Nanobody substitutions against a bacterial YchJ-like protein

The target is a bacterial YchJ-like middle NTF2-like domain-containing protein.

Target sequence: MNCPCGNSQQSYETCCKKFHEGTPPSTAIELMRSRYSAYALKNADYIMDTTHPKSPYFEKKRTRWKHAILMFCNQNTFNQLEILDYGENWVHFKAYVSDFVLNEKSTFEKINQRWFYLKGELSQKATNPG

Starting nanobody, numbered sequentially along the chain: QVQLQESGGGSVQAGGSLKLSCAASGRTSDIYIMGWFRQAPGQDREFVATIQWSGSTRYADSVKGRFTISRDNAKNTGYLQMNSLKPEDTAVYYCAALEYRGRGWYNLRIYWGQGTQVTVSS

Co-folded model of the target and the binder:
Amino acid sequence: MNCPCGNSQQSYETCCKKFHEGTPPSTAIELMRSRYSAYALKNADYIMDTTHPKSPYFEKKRTRWKHAILMFCNQNTFNQLEILDYGENWVHFKAYVSDFVLNEKSTFEKINQRWFYLKGELSQKATNPG
Amino acid sequence: QVQLQESGGGSVQAGGSLKLSCAASGRTSDIYIMGWFRQAPGQDREFVATIQWSGSTRYADSVKGRFTISRDNAKNTGYLQMNSLKPEDTAVYYCAALEYRGRGWYNLRIYWGQGTQVTVSS
């Protein structure tokens, strides 16, 4: 079965599983892909553990944060990830989530040899699906 | 800032019905998902049901076929119709609302109600 992140037809076992099991991603794009897979697989702990402590999205109440992530993951299907462009500390992508397309430029920061998601900039404001 | 006000809890005999309501106030235009969780004494909070803005729903296996979640987007209110209640449904029921100010995983904010007690006697 292909990895949810869609990287080069790799299986989950040869692609993102190692990151979810503790291997730190080497690049921001590896982190971004592994976080997309984590959403698709409802791995809320990975999302929380890879969010920068200074991110405006960081929630100190971990149990409540976990429920929010799971509530989102349970309601959606993660159909496709399309990487549009990237640099050392940012990734611009489209994520096809249920009947939405999320168009985001995400920024990342490296702390002590580990990459963390910091924040995103939307190309357009999200709206409810019709 | 979103506030949630639950109502409709109470005591019923097994086989009975209750309808819970959850009225949202404040900045409600970005509420994407509403849902219900429950917690029995000594147990972890358990997912019950969720409903998306579009009307799409999900249910825990333990309540499928007996519970129906709905929402009225004009009133910013969610509902949980609970039929064929069993003693094991006894719990504090919490309304939750997931605010989504932008798409994706970076802008999710959850709000909780204070909880309402549901007691089902045999």

None of these binders has been made or assayed; all structures and binding effects are computed predictions.

1. If p.Ile33Glu is made in the binder's CDR1, would you expect stronger or weaker binding? Prediction: Weaker. Ile33 rests against Met71 and Gln75 on a target helix, whereas the glutamate design cannot be placed reliably. Burying a charge beside methionine is probably costly. The starting nanobody remains the current lead.

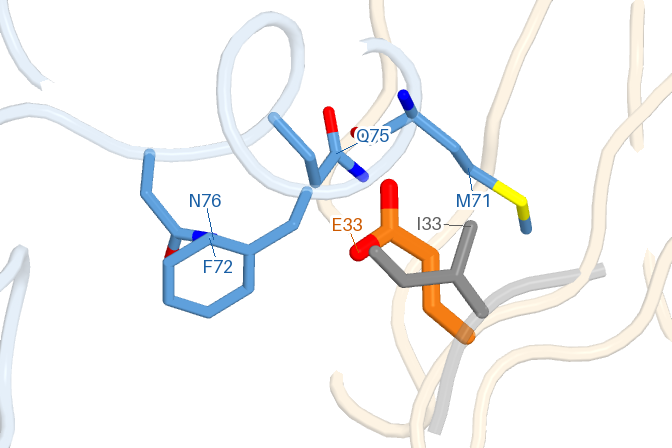
The p.Ile33Glu site, with the old side chain gray, the new one orange, and target Met71, Phe72, Gln75 and Asn76 blue. Only one of the repeated predictions is pictured each time, with dashes for its possible hydrogen bonds; the description keeps to bonds found in a majority of the models.

2. Is the binder worse than the current lead after p.Ser56Gly in CDR2 and p.Ile110Leu in CDR3? Prediction: No, it binds about the same. Position 56 only grazes target Gln75 either way. Leu110 keeps isoleucine's packing against target His67 and Ala68, loses that against Arg64 and Met71, and gains a possibly compensating backbone hydrogen bond to Arg64. Neither substitution is kept.

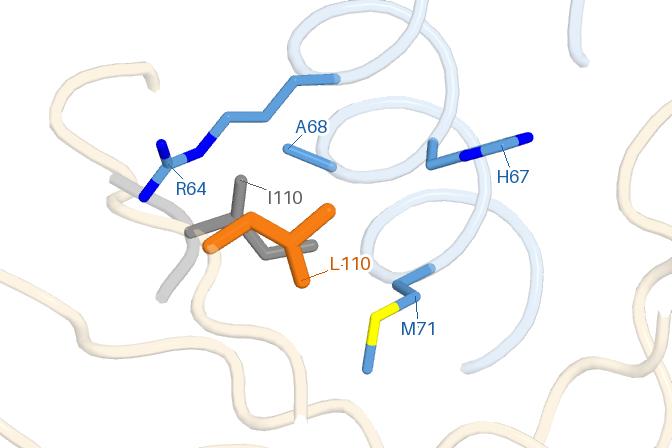
The p.Ile110Leu site beside target Arg64, His67, Ala68 and Met71.

3. Is p.Arg58Asn, in CDR2, worth pursuing for binding? Prediction: No, it binds worse. Arg58 lies against target Asn74 and hydrogen-bonds to its backbone. The asparagine design has no dependable bound structure; its side chain may be too short to reach.

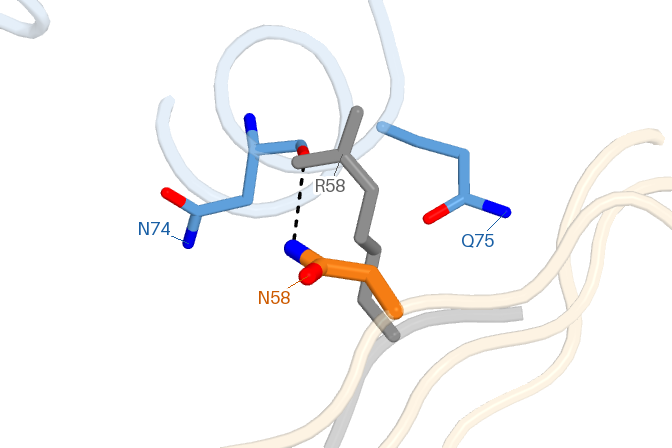
The p.Arg58Asn site with target Asn74 and Gln75.

4. Would p.Thr50Arg in CDR2 together with p.Tyr106Lys in CDR3 give a stronger or weaker binder? Prediction: Weaker. Thr50 touches target Met71 and hydrogen-bonds to Gln75, while Tyr106 sits among target Tyr57, Glu104, Tyr117 and Leu122. No convincing complex emerges after the change. Long, charged side chains may fit poorly, but neither substitution can be blamed individually.

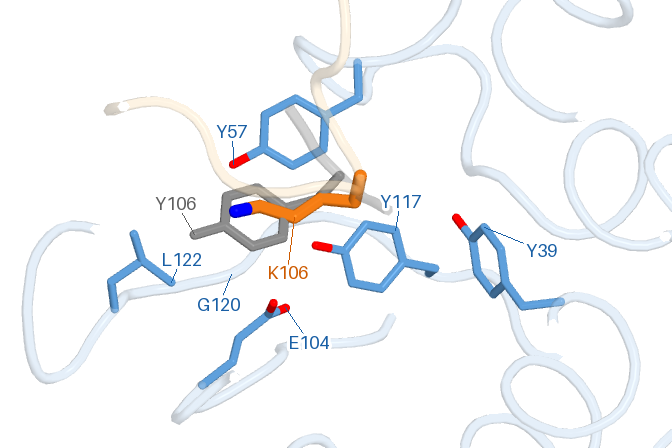
The p.Tyr106Lys site, overlaid on the earlier pose, near target Tyr57, Glu104, Tyr117 and Leu122.

5. Does p.Ile110Leu alone leave the binder worse than the current lead? Prediction: No, it binds about the same. Of isoleucine's target partners Arg64, His67, Ala68 and Met71, leucine here retains only Ala68, suggesting that the exact packing at this position matters little.

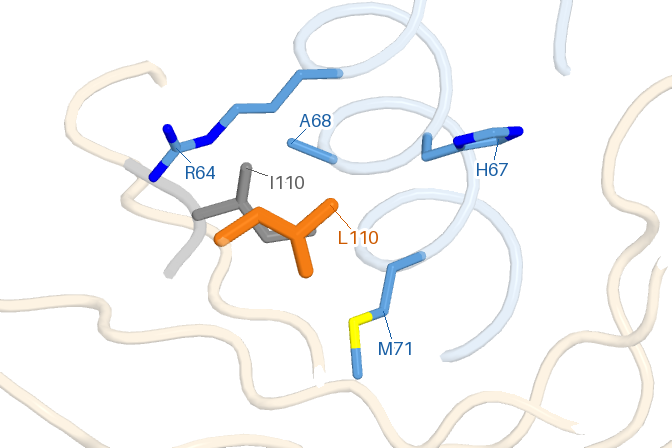
The p.Ile110Leu substitution facing target Arg64, His67, Ala68 and Met71.

6. Is p.Arg103Gly, in CDR3, worth pursuing? Prediction: Not for binding, which is unchanged. Arg103 merely brushes target Leu102 and Leu122, so its side chain probably contributes little. Glycine adds a backbone hydrogen bond to target Tyr57 without evident benefit.

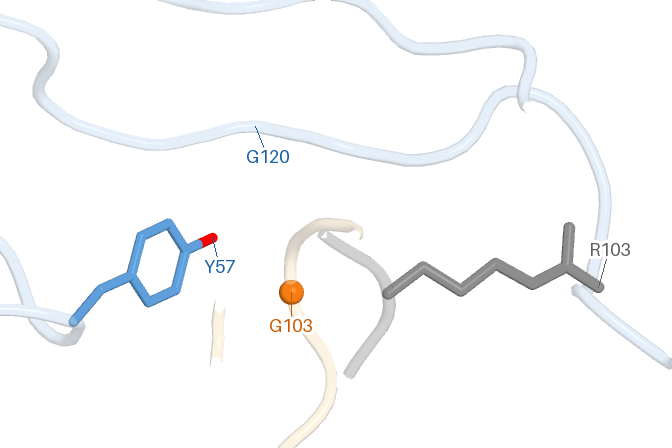
The p.Arg103Gly site near target Tyr57 and Gly120, with the old binder overlaid on the new pose.

7. With p.Leu108Tyr in CDR3, would you call the binder stronger or weaker? Prediction: Neither; it is comparable. Both side chains lean on target Phe72, which apparently accepts an aliphatic or aromatic neighbor. Binder Tyr106 also loses contact with target Tyr57.

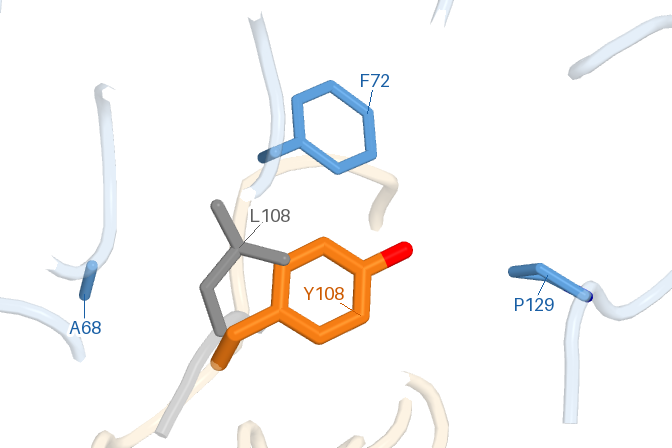
The p.Leu108Tyr site with target Ala68, Phe72 and Pro129.

8. Is the binder worse than the current lead after p.Ser56Arg? Prediction: No, it binds about the same. Serine scarcely reaches target Gln75, whereas arginine hydrogen-bonds to Gln75, Asn76 and Ser98. These bonds may only repay the cost of displacing water and immobilizing a flexible side chain.

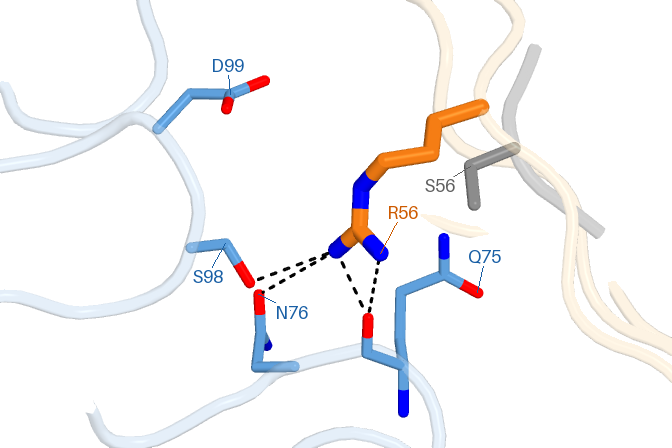
The p.Ser56Arg site with target Gln75, Asn76, Ser98 and Asp99.

9. Is p.Ile110Val worth following up? Prediction: Not for binding; it is unchanged. The smaller valine gives up target His67 and Met71, keeps Arg64 and Ala68, and adds a backbone hydrogen bond to Arg64. Binder Ser56 gains a hydrogen bond to target Gln75, so gains and losses may cancel.

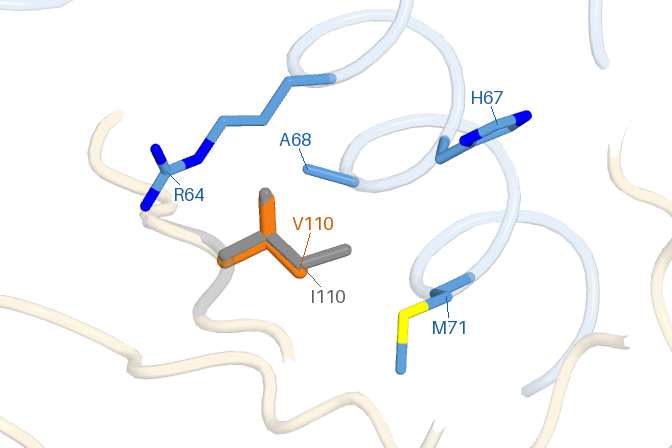
The p.Ile110Val site beside target Arg64, His67, Ala68 and Met71.

10. Would p.Arg103Asn strengthen or weaken binding? Prediction: Neither. Asparagine only skims target Leu122, much as arginine does, suggesting that positive charge is dispensable here.

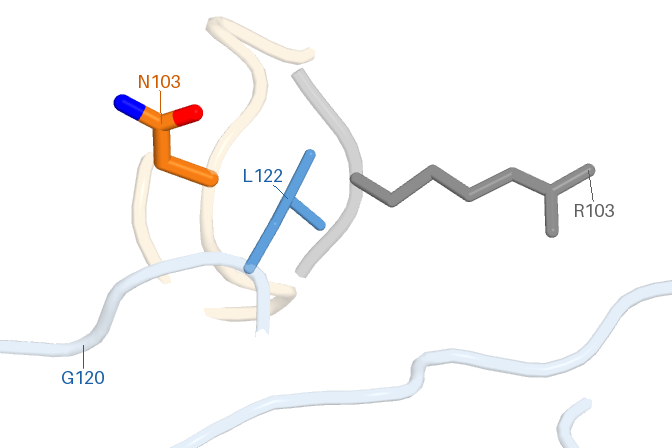
The p.Arg103Asn site near target Gly120 and Leu122, with the old binder overlaid on the new pose.

11. Is the binder worse than the current lead after p.Leu98Phe in CDR3? Prediction: Yes, it binds worse. Leu98 nestles against Ala68, Met71 and Phe72 on the target helix. The phenylalanine design cannot be positioned with confidence, perhaps because its rigid ring crowds this hydrophobic patch.

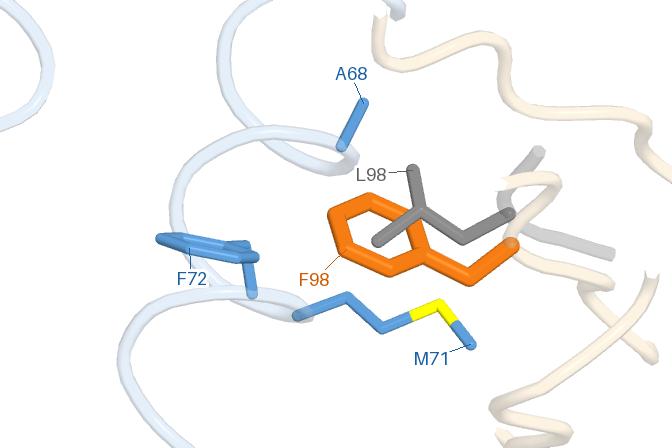
The p.Leu98Phe site with target Ala68, Met71 and Phe72.

12. Is p.Arg103Trp worth pursuing? Prediction: Not for binding, which stays level. Tryptophan turns a glancing contact with target Leu122 into packing, and binder Trp53 gains contact with target Gly130. These additions may be too peripheral to matter. The starting nanobody is still the current lead.

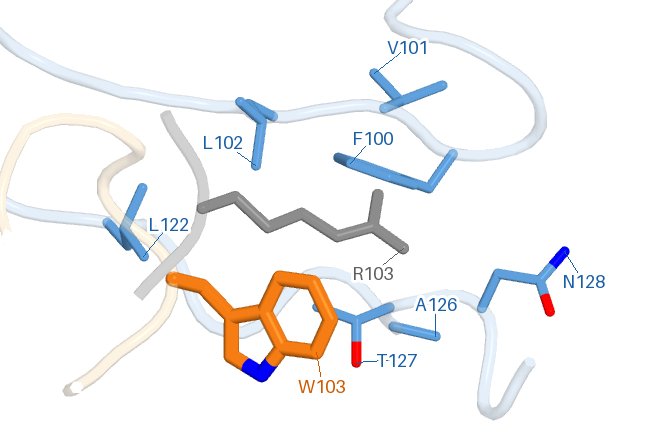
The p.Arg103Trp site near target Phe100, Leu102, Leu122 and Ala126.

13. If p.Ser54Arg in CDR2 and p.Ile110Leu are made together, is the binder stronger or weaker? Prediction: Stronger. Ser54 hardly meets target Pro129, but Arg54 forms a salt bridge with Asp99 and a hydrogen bond to Asn128, both in target loops. Leu110 makes the same contacts as in design 2, and binder Tyr106 parts from target Tyr57. Since p.Ile110Leu alone is neutral, the charge pair is the likelier cause. This design becomes the current lead, carrying both substitutions.

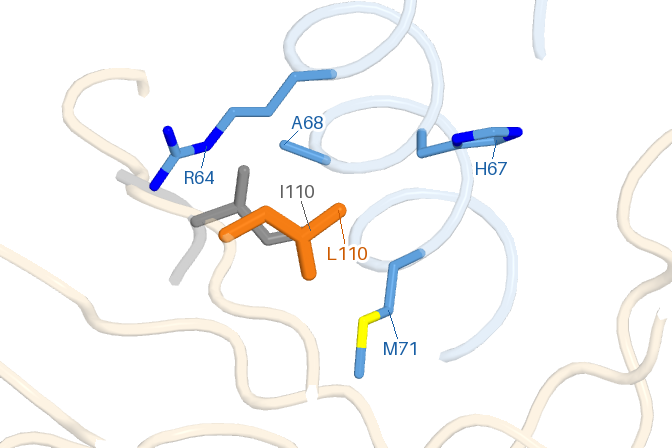
The p.Ile110Leu part of this design, with target Arg64, His67, Ala68 and Met71.

14. Is the binder worse than the current lead after p.Tyr106His? Prediction: No, it binds better. Tyr106 packs against target Tyr39, Glu104 and Tyr117. Histidine fits against Tyr39, Tyr57 and Tyr117 and hydrogen-bonds to Tyr39 and Tyr117, so a compact polar ring seems to suit these tyrosines. Binder Phe37 also gains contact with target Met71, and binder Phe47 and Arg58 with target Asn74. The substitution is kept.

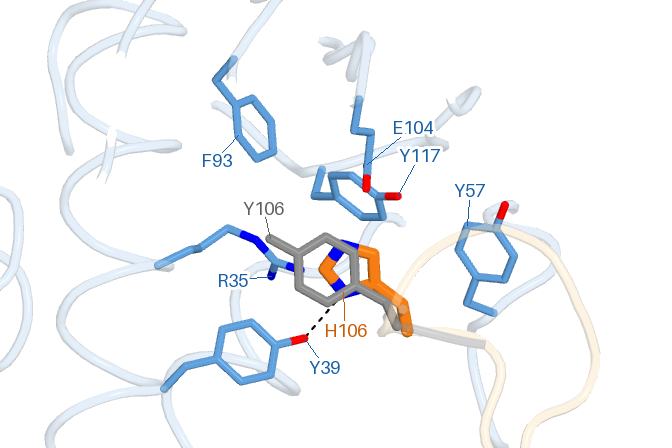
The p.Tyr106His site among target Tyr39, Tyr57, Glu104 and Tyr117.

15. Is p.Gln52Asn, in CDR2, worth pursuing for binding? Prediction: Yes, it binds far better. Asparagine preserves the packing against target Gln75 and adds a backbone hydrogen bond to it. Binder Tyr100 now meets target Phe72, while binder Trp105 and the Leu110 backbone hydrogen-bond to target Glu104 and Arg64, respectively. Although binder Ser56 loses a hydrogen bond to Gln75, the shorter side chain may let the whole interface settle. The substitution joins the current lead.

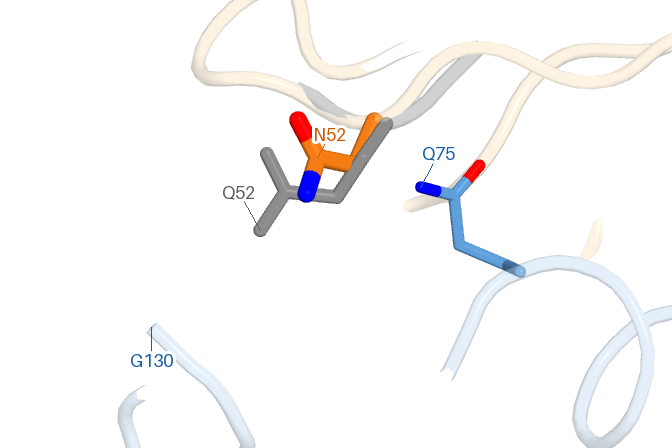
The p.Gln52Asn site with target Gln75 and Gly130.

16. If p.Leu98Phe is made in this current lead, would you expect stronger or weaker binding? Prediction: Far weaker. Leucine still lies against target Ala68, Met71 and Phe72, and phenylalanine again yields no trustworthy complex. Its failure in both backgrounds suggests a size limit.

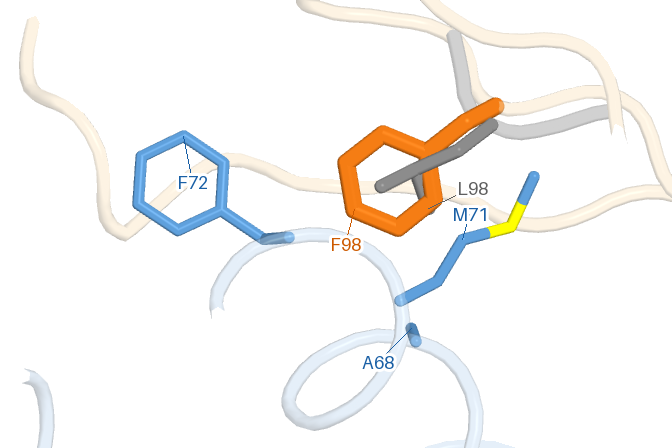
The p.Leu98Phe substitution facing target Ala68, Met71 and Phe72.

17. Is the binder worse than the current lead after p.Tyr100Leu in CDR3? Prediction: Yes, it binds worse. Tyrosine rests on target Phe72, whereas leucine finds no lasting partner, possibly lacking the ring's reach and flat face. Binder Tyr32 picks up Phe72 and a hydrogen bond to target Asn76, apparently without making up the loss.

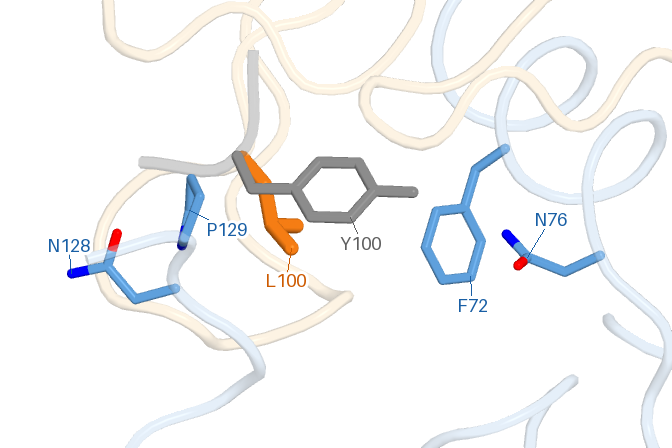
The p.Tyr100Leu site with target Phe72, Asn76, Asn128 and Pro129.

18. Is p.Arg54Asn combined with p.Trp105Ile, in CDR3, worth pursuing? Prediction: No, it binds far worse. Asn54 loses the salt bridge to target Asp99. Trp105 fills a pocket of target Tyr36, Tyr39, Phe72, Phe78, Phe93, Ala95 and Leu102 and hydrogen-bonds to Glu104; isoleucine retains only Tyr39, Phe72 and Leu102, adding a backbone hydrogen bond to Tyr39. Binder Ile51 loses its backbone bond to target Gln75, and binder His106 its packing against Glu104. An underfilled pocket and a missing charge pair are both plausible causes, and this design cannot separate them.

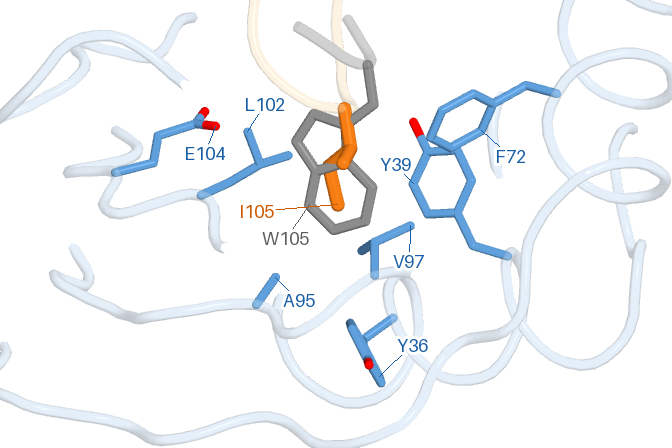
The p.Trp105Ile site among target Tyr36, Tyr39, Phe72, Leu102 and Glu104.

The best overall is design 15, carrying p.Gln52Asn, p.Ser54Arg, p.Tyr106His and p.Ile110Leu. It is predicted to bind far better than the start, with moderate confidence in its interface.

Final sequence: QVQLQESGGGSVQAGGSLKLSCAASGRTSDIYIMGWFRQAPGQDREFVATINWRGSTRYADSVKGRFTISRDNAKNTGYLQMNSLKPEDTAVYYCAALEYRGRGWHNLRLYWGQGTQVTVSS

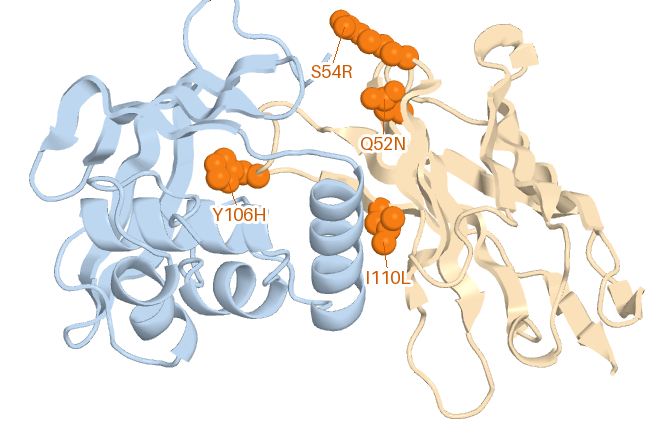
The final complex, with the target pale blue, the binder pale orange and the substituted side chains as orange spheres.

The predictions favor a binder that covers the target helix from Arg64 to Gln75 and reaches into the neighboring aromatic pocket. Along the helix, they favor binder Ile33 and Leu98 for aliphatic packing, Tyr100 for its ring, Asn52 for a short amide and Arg58 for reach. Around the pocket, they favor the binder's polar His106 ring and probably the bulky Trp105, with positive Arg54 opposite target Asp99, although neither of those last two is varied alone. Binder positions 56, 103, 108 and 110 tolerate the substitutions tried, but extra contacts there bring no predicted gain by themselves. The predictions argue against negative charge at 33, added bulk at 98, shorter side chains at 58 or 100, and long positive side chains at 50 and 106 together.